A minibinder for the ENTH domain of At2g25430

The target is the ENTH domain of the putative clathrin assembly protein At2g25430 from Arabidopsis thaliana.

Target sequence: VASNMAPDLEVAIVKATSHDDDPASEKYIREILNLTSLSRGYILACVTSVSRRLSKTRDWVVALKALMLVHRLLNEGDPIFQEEILYSTRRGTRMLNMSDFRDEAHSSSWDHSAFVRTYAGYLDQRLELALFERKSG

Starting binder: MTRRERLIIYLRRLLALVRRALRLLIRMHAASGSEQMKEELRAAYGLFEDDYAAEKRRLDAVT

Folding the sequences together gives this model.
């Protein structure tokens, strides 16, 4: 079991999506892209970890950073990310289905919560179209 | 209408909505937001601008 291969990835994902004031998110995103280019195991671990972050967060900043990471993975990562993200589910719900998301970490955050939900919906629909076109030709 | 055509139309509407909502958030944080927050919102805007440009290139290539 290669359990030690995932700790660097998990740290980078946490750092890339953390609420803290660190402006160095780009370096953690680049590290995630690099690690996930090495094997499918890293890709699967990444999808699992990001899915968990999206499902548990009640902080719109964390949600935004996680969605931006997904956006980067879909645009710049291994093509396998497209299928793995689209079909990743928790309790029957797709990982990009954030229709129930509400920020509980900030006052006056209704617009931010709505933005998070719309962003996730956009990525999910973009993904669905992309894979539909691949299968249909 | 085909499923593909419905997906394309819906996706274009979502992209427009997201871009408009993001511009609102950027304006809300322009004077009083933390520098980290402003950077993240600008980075997000860049990603949507990349997607918009890619969609325009795809449409132009069809013609």
């Amino acid at each position: 079991v290669a359990s030690n291969m995932a700790p660097d990835l998990e740290v980078a994902i946490v750092k890339a999506t953390s609420h803290d004031d660190d402006p160095a998110s780009e370096k953690y995103i680049r590290e995630i892209l690099n690690l996930t280019s090495l094997s499918r195991g890293y890709i699967l671990a990444c999808v699992t970890s990001v899915s968990r972050r999206l499902s548990k967060t009640r902080d719109w900043v964390v949600a935004l950073k996680a969605l931006m990471l997904v956006h980067r993975l879909l645009n710049e990562g291994d093509p396998i990310f497209q299928e793995e993200i689209l079909y990743s589910t928790r309790r029957g719900t797709r990982m990009l289905n954030m229709s129930d998301f509400r920020d509980e970490a900030h006052s006056s955050s209704w617009d931010h919560s709505a933005f998070v939900r719309t962003y996730a919906g956009y990525l999910d629909q973009r993904l669905e179209l992309a894979l539909f076109e691949r299968k249909s030709g | 209408m085909t499923r593909r055509e419905r997906l394309i139309i819906y996706l274009r509407r979502l992209l427009a909505l997201v871009r408009r909502a993001l511009r609102l958030l950027i304006r809300m944080h322009a004077a009083s937001g933390s520098e980290q927050m402003k950077e993240e919102l600008r980075a997000a805007y860049g990603l949507f601008e990349d997607d918009y440009a890619a969609e325009k290139r795809r449409l132009d290539a069809v013609t």

All structures and effects on binding described here are computed predictions, not measurements.

Trial 1 makes L24K, E40I and F48Q in the binder. L24 grazes target D111, E40 meets target S25 and K65, and F48 rests against target H71, Y119 and Y122. Predicted binding is about unchanged. K24 forms a salt bridge with D111 and I40 reaches the target's D21–P23 loop, but Q48 hardly engages the aromatic patch, so gains and losses may cancel.

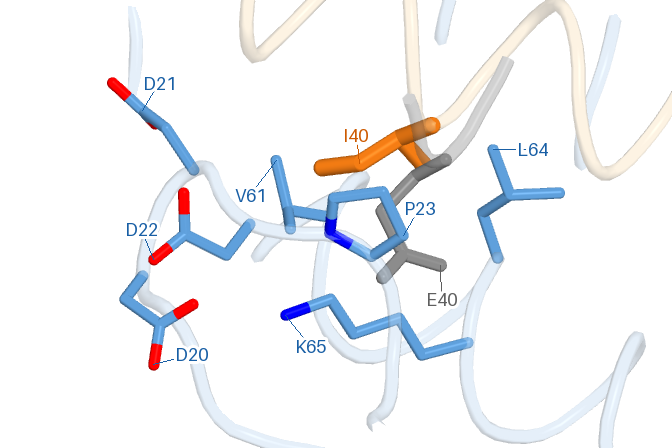
E40I near target D21, P23 and K65, with the old side chain gray, the new one orange and target residues blue. The close-ups each come from a single predicted structure, whose polar contacts are dashed; the discussion ignores those that don't recur across predictions.

Trial 2 introduces A21F, L25W and Q36Y. A21 skims target F115, L25 lies on target D111, H112 and F115, and Q36 brushes the target around D21. The variant is predicted to bind worse. The new rings reach target W60 or W110, but hydrogen bonds from binder H29 and E40 disappear, suggesting that the bulk disturbs the fit.

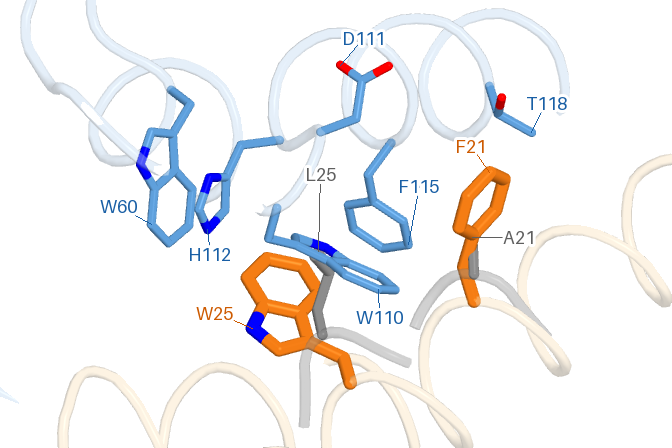
L25W and A21F beside target W60, W110, H112 and F115.

Trial 3 combines M37I, A43Q and L47M. M37 touches target W60 and V61, A43 grazes target M68, and L47 meets target M68, H71 and R72. Little change in binding is predicted. I37 and M47 keep the same partners, as befits conservative hydrophobic swaps, and Q43 stays peripheral.

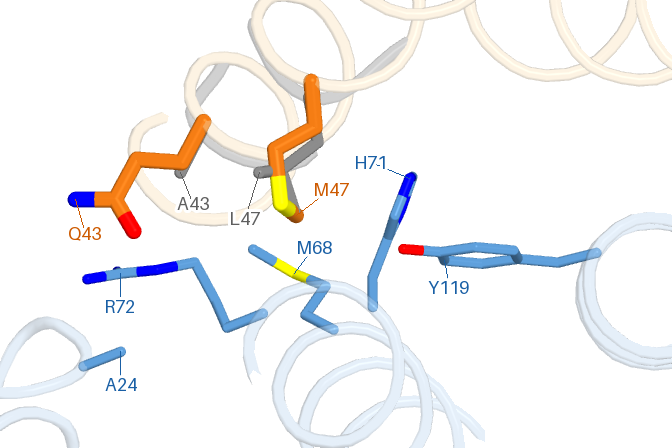
L47M and A43Q near target A24, M68, H71 and R72.

Trial 4 pairs L47M with R3Y, replacing an arginine that contacts target F132 and forms a salt bridge with target E128. The result is a predicted loss. M47 keeps the leucine's partners, while Y3 stays on F132 and hydrogen-bonds to E128. Giving up the charge pair may have a cost, but neither mutation is isolated.

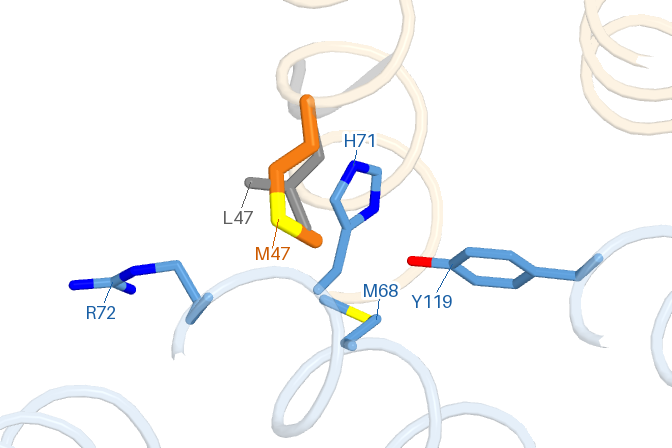
L47M against target M68, H71 and R72.

Trial 5 joins R3Y and M37I with Y10F, where the tyrosine lies against target Q125. This design is predicted to bind better, and all three mutations enter the baseline. Y3 meets target E128 and F132, F10 stays on Q125, and I37 stays on target W60 and V61. These familiar contacts do not explain the gain, and trial 4 shows that R3Y does not guarantee one.

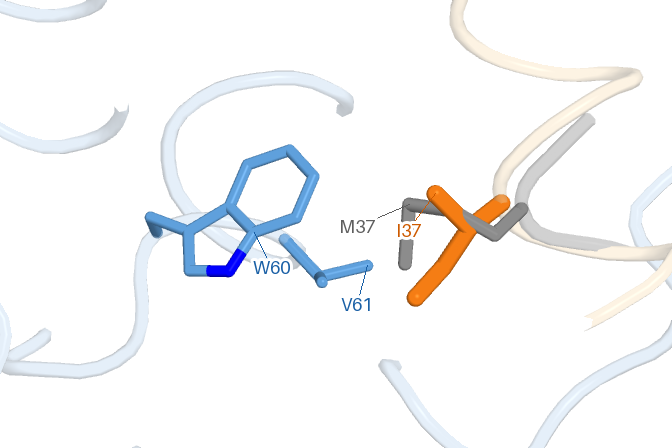
M37I against target W60 and V61.

Trial 6 makes E40D, F48Y and D51N. E40 now pairs with target K65, F48 occupies the aromatic patch, and D51 hydrogen-bonds to target H71 and Y122 and pairs with target R126. Predicted binding holds level, although the binder shifts. D40 touches target P23, Y48 meets target F115, Y119 and Y122, and N51 hydrogen-bonds to H71 and R126. The replacements probably preserve enough of the original chemistry.

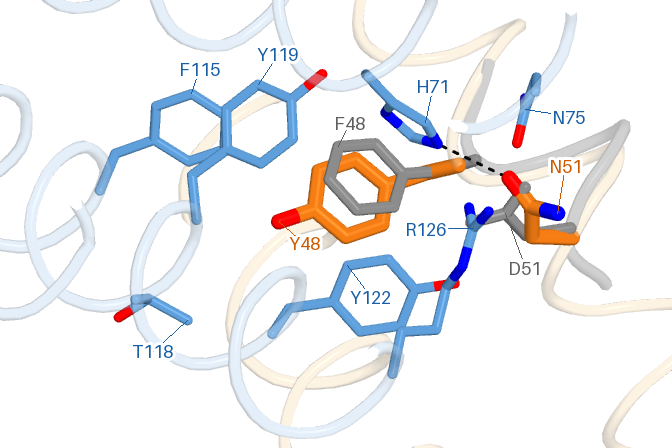
D51N and F48Y among target H71, Y119, Y122 and R126.

Trial 7 tests E40S and L47M, at residues that both touch target M68. No appreciable effect is predicted. M47 retains the leucine's contacts, and S40 hydrogen-bonds to the backbone of target D21, perhaps offsetting the lost salt bridge to target K65.

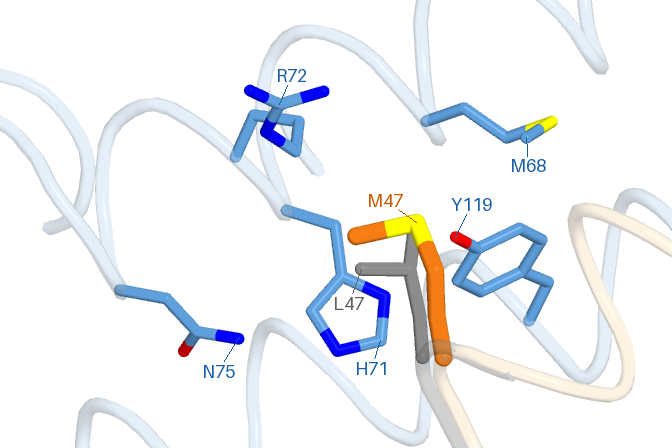
L47M beside target M68, H71, R72 and N75.

Trial 8 applies V18I, I37M and E40T. V18 contacts target F115 and T118, I37 target W60 and V61, and E40 target K65 and M68. The variant is predicted to bind about as well as the baseline. I18 adds target Y119, while M37 and T40 reach target D21, apparently without net benefit.

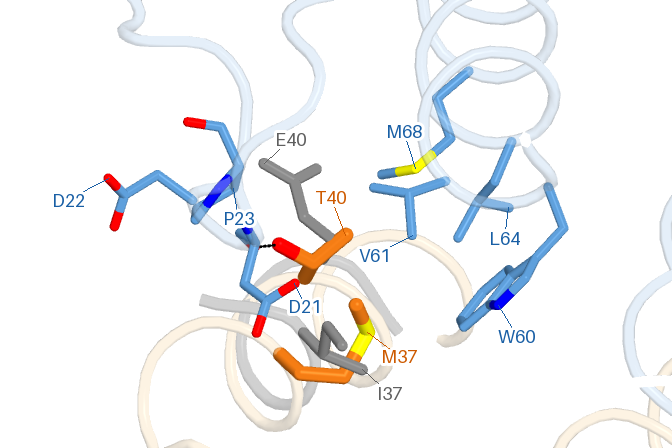
E40T and I37M near target D21, P23, W60 and V61.

Trial 9 repeats V18I and I37M, now with L47M at the leucine facing target M68, H71 and R72. The predicted loss is large. I18 adds target Y122, M47 leaves M68, and binder R4 leaves target F132. These modest changes hardly explain the drop, and since each mutation is tolerated elsewhere, the combination seems responsible.

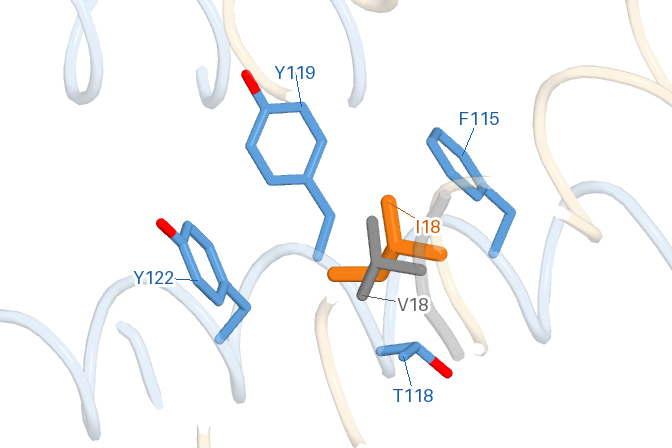
V18I among target F115, T118, Y119 and Y122.

Trial 10 makes Y3L, R4K and E40V. Y3 and R4 both touch target F132 and engage target E128 and E133, respectively, while E40 pairs with target K65. The set is expected to hurt. L3 cannot hydrogen-bond to E128, K4 keeps the salt bridge but leaves F132, and V40 turns to target D22, P23 and L64. A looser hold around F132 is one plausible cause.

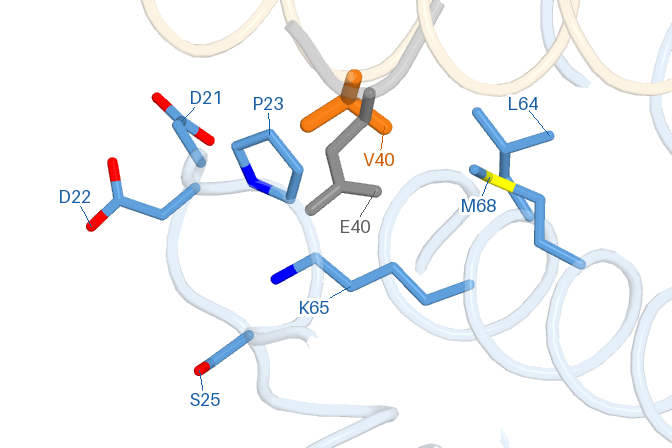
E40V near target D22, P23, L64 and K65.

Trial 11 introduces L14Q and L15F. Both leucines lie on target Y122, and L14 also reaches target Q125. Predicted binding scarcely moves. Q14 gives up Q125, but both new residues still cover Y122, which may be sufficient.

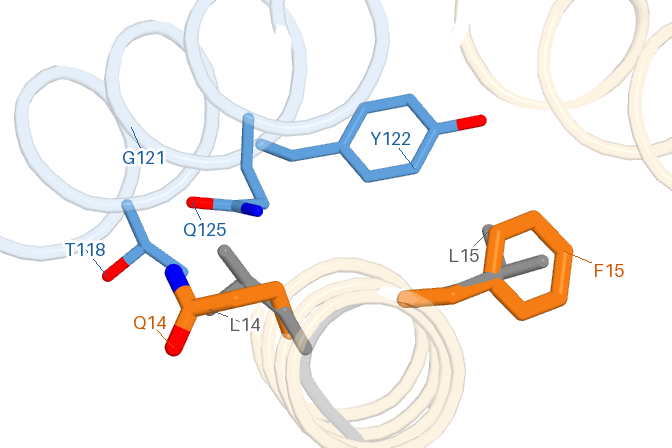
L14Q and L15F beside target Y122 and Q125.

Trial 12 couples F10Q, at the ring touching target Q125, with E40V, at the partner of target K65. The predicted effect is neutral. Q10 keeps Q125, and V40 nestles between the target's D21 loop and its L64, K65 and M68. In this pose, neither the ring nor the charge appears essential.

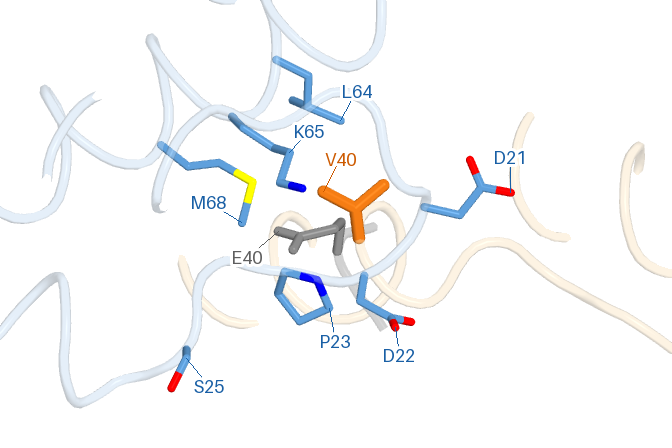
E40V among target D21, P23, L64, K65 and M68.

Trial 13 makes L11Y and V18I. L11 contacts target Y122, Q125 and R126, and V18 contacts target F115 and T118. The pair is predicted to boost binding and joins the baseline. Y11 lies on target L129 and hydrogen-bonds to target E133, while I18 moves to Y122. Binder R6 gains target F132 as R4 lets go of it. The first helix seems to settle differently, which may matter more than either side chain alone.

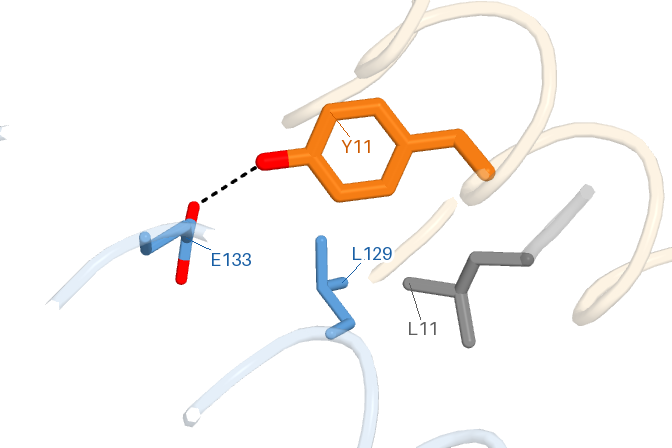
L11Y beside target L129 and E133, with the old binder laid onto the new pose.

Trial 14 tests I37L, A43M and D51Q. I37 touches target W60 and V61, A43 skims target M68, and D51 engages target H71, Y122 and R126. Binding is expected to stay similar. L37 loses V61, M43 reaches target A24, and Q51 hydrogen-bonds to the aspartate's partners and target N75, possibly compensating for the missing charge.

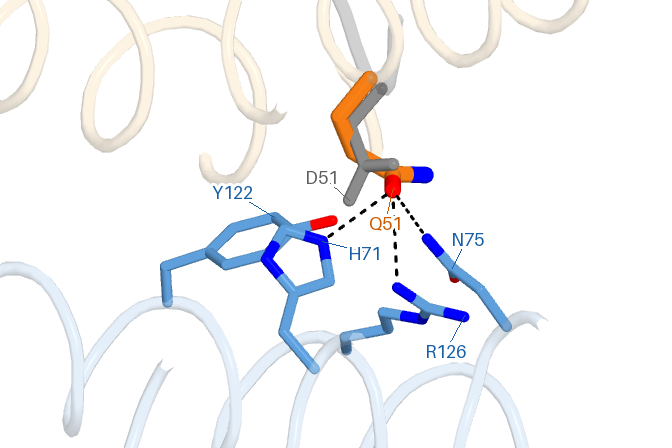
D51Q among target H71, N75, Y122 and R126.

Trial 15 combines E40S, G46A and L47M. E40 here meets target S25, K65 and M68, G46 has no lasting target contact, and L47 lies on target M68, H71 and R72. A slight predicted gain carries all three into the baseline. S40 only grazes the target, A46 stays clear, and M47 keeps H71 and R72, while binder S34, I37 and E39 gain contacts with the target's D21–P23 loop. Serine may make room for that loop, and alanine may steady the helix.

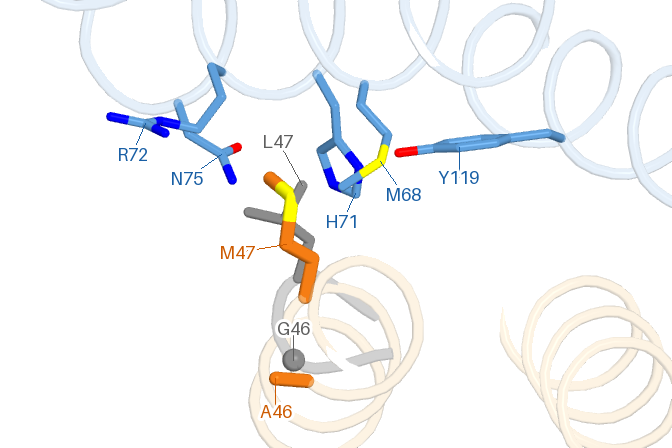
L47M and G46A, with target M68, H71 and R72.

Trial 16 makes F10K, Q36E and A44V. F10 now lies across target E128, L129 and F132, Q36 touches target D21 and D22, and A44 meets target M68. The mutations are predicted to diminish binding. The pose shifts, with K10 on target Q125 and V44 adding target L64 and Y119. E36 pairs with target K65 but approaches target D20. Lost ring packing, crowding or repulsion between the acids could each contribute.

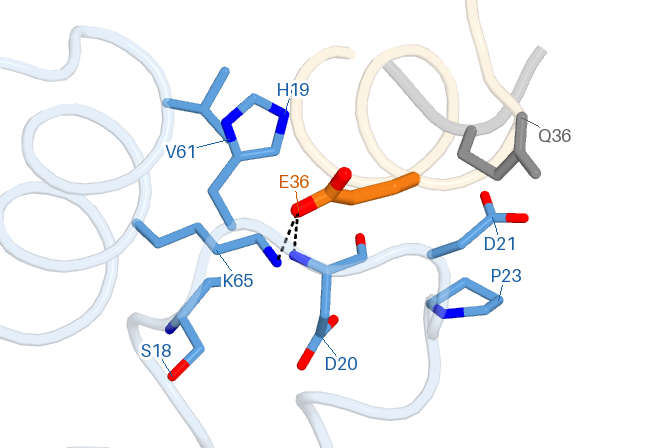
Q36E near target H19, D20 and K65.

Trial 17 introduces L7H, R27Y and Q36N. L7 contacts target F132 and E133, R27 pairs with target D111, and Q36 rests on the target's D21 loop. Predicted binding is much the same. H7 hydrogen-bonds to E133 and N36 to target D22, perhaps balancing the salt bridge that Y27 cannot make.

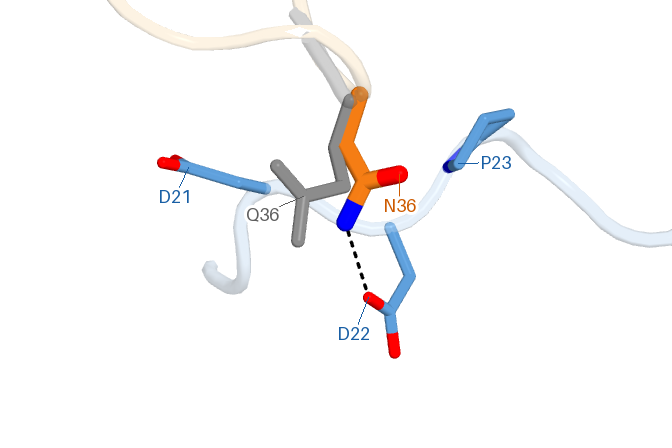
Q36N beside target D21, D22 and P23.

Trial 18 applies Q36V, E39V and S40N. Q36 touches target D21 and D22, E39 touches target P23, and S40 makes only glancing contact. Neither gain nor loss is predicted. V36 keeps D21, V39 disengages, and N40 hydrogen-bonds to D21, suggesting a permissive edge of the interface.

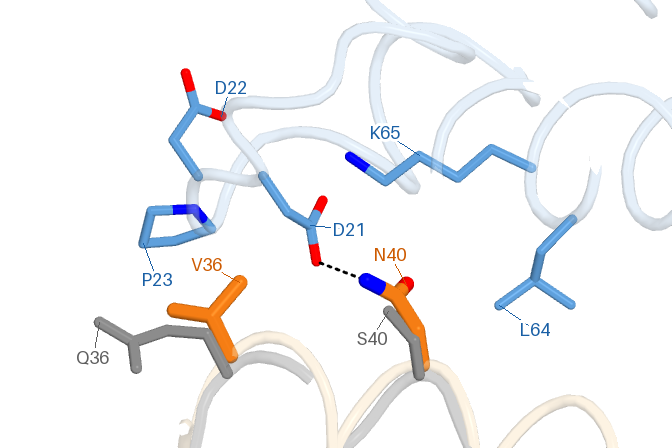
S40N and Q36V near target D21, D22 and P23.

Trial 19 makes Y3N, F10N and Q36K. Y3 lies on target F132 and S136, F10 on target E128, L129 and F132, and Q36 on target D21 and D22. The variant is predicted to bind far worse. N3 keeps F132 and K36 forms a salt bridge with D22, but the pose shifts, N10 moves to target Q125, and binder Y11 loses its hydrogen bond to target E133. Removing both rings probably unseats the first helix, though Q36K may share the blame.

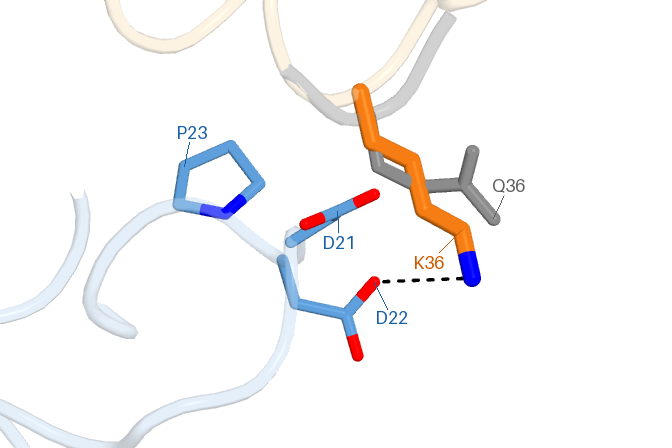
Q36K beside target D21, D22 and P23.

The best design is that of trial 15, which carries R3Y, Y10F, L11Y, V18I, M37I, E40S, G46A and L47M and is predicted to bind far better than the start.

Final binder: MTYRERLIIFYRRLLALIRRALRLLIRMHAASGSEQIKESLRAAYAMFEDDYAAEKRRLDAVT

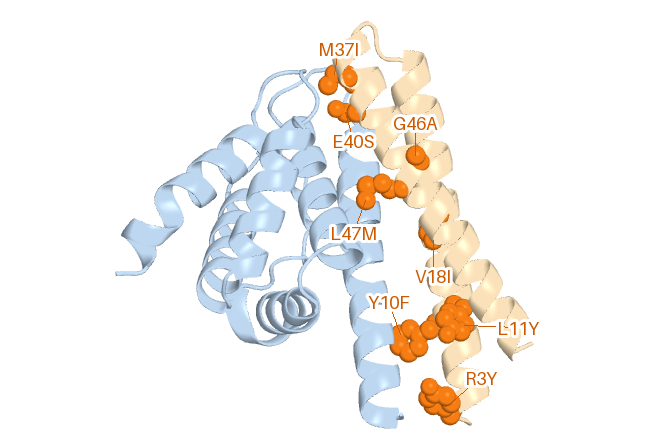
The final complex, with the target pale blue, the binder pale orange and side chains that differ from the start as orange spheres.

The predictions favor a first helix with aromatic residues at positions 3, 10 and 11, which together cover target L129 and F132 and offer a hydroxyl to target E133. Aliphatic residues at 14, 17 and 18 continue over target Y122, and hydrophobic ones at 21, 24, 25 and 28 cover target F115. On the second helix, they favor a hydrophobic residue at 37 against target W60, leucine or methionine at 47 depending on the other mutations, and a hydrogen-bonding side chain at 51 for target H71 and R126. A ring at 48 fits target Y119 and Y122 but may not be essential. Position 40 accepts varied side chains, with serine in the best design.

Because the mutations come in groups, these preferences apply to combinations. The predictions argue against adding bulky rings at 21, 25 and 36 together, and against sets that remove the rings at 3 or 10 once they rest on target F132, even when a new salt bridge forms elsewhere.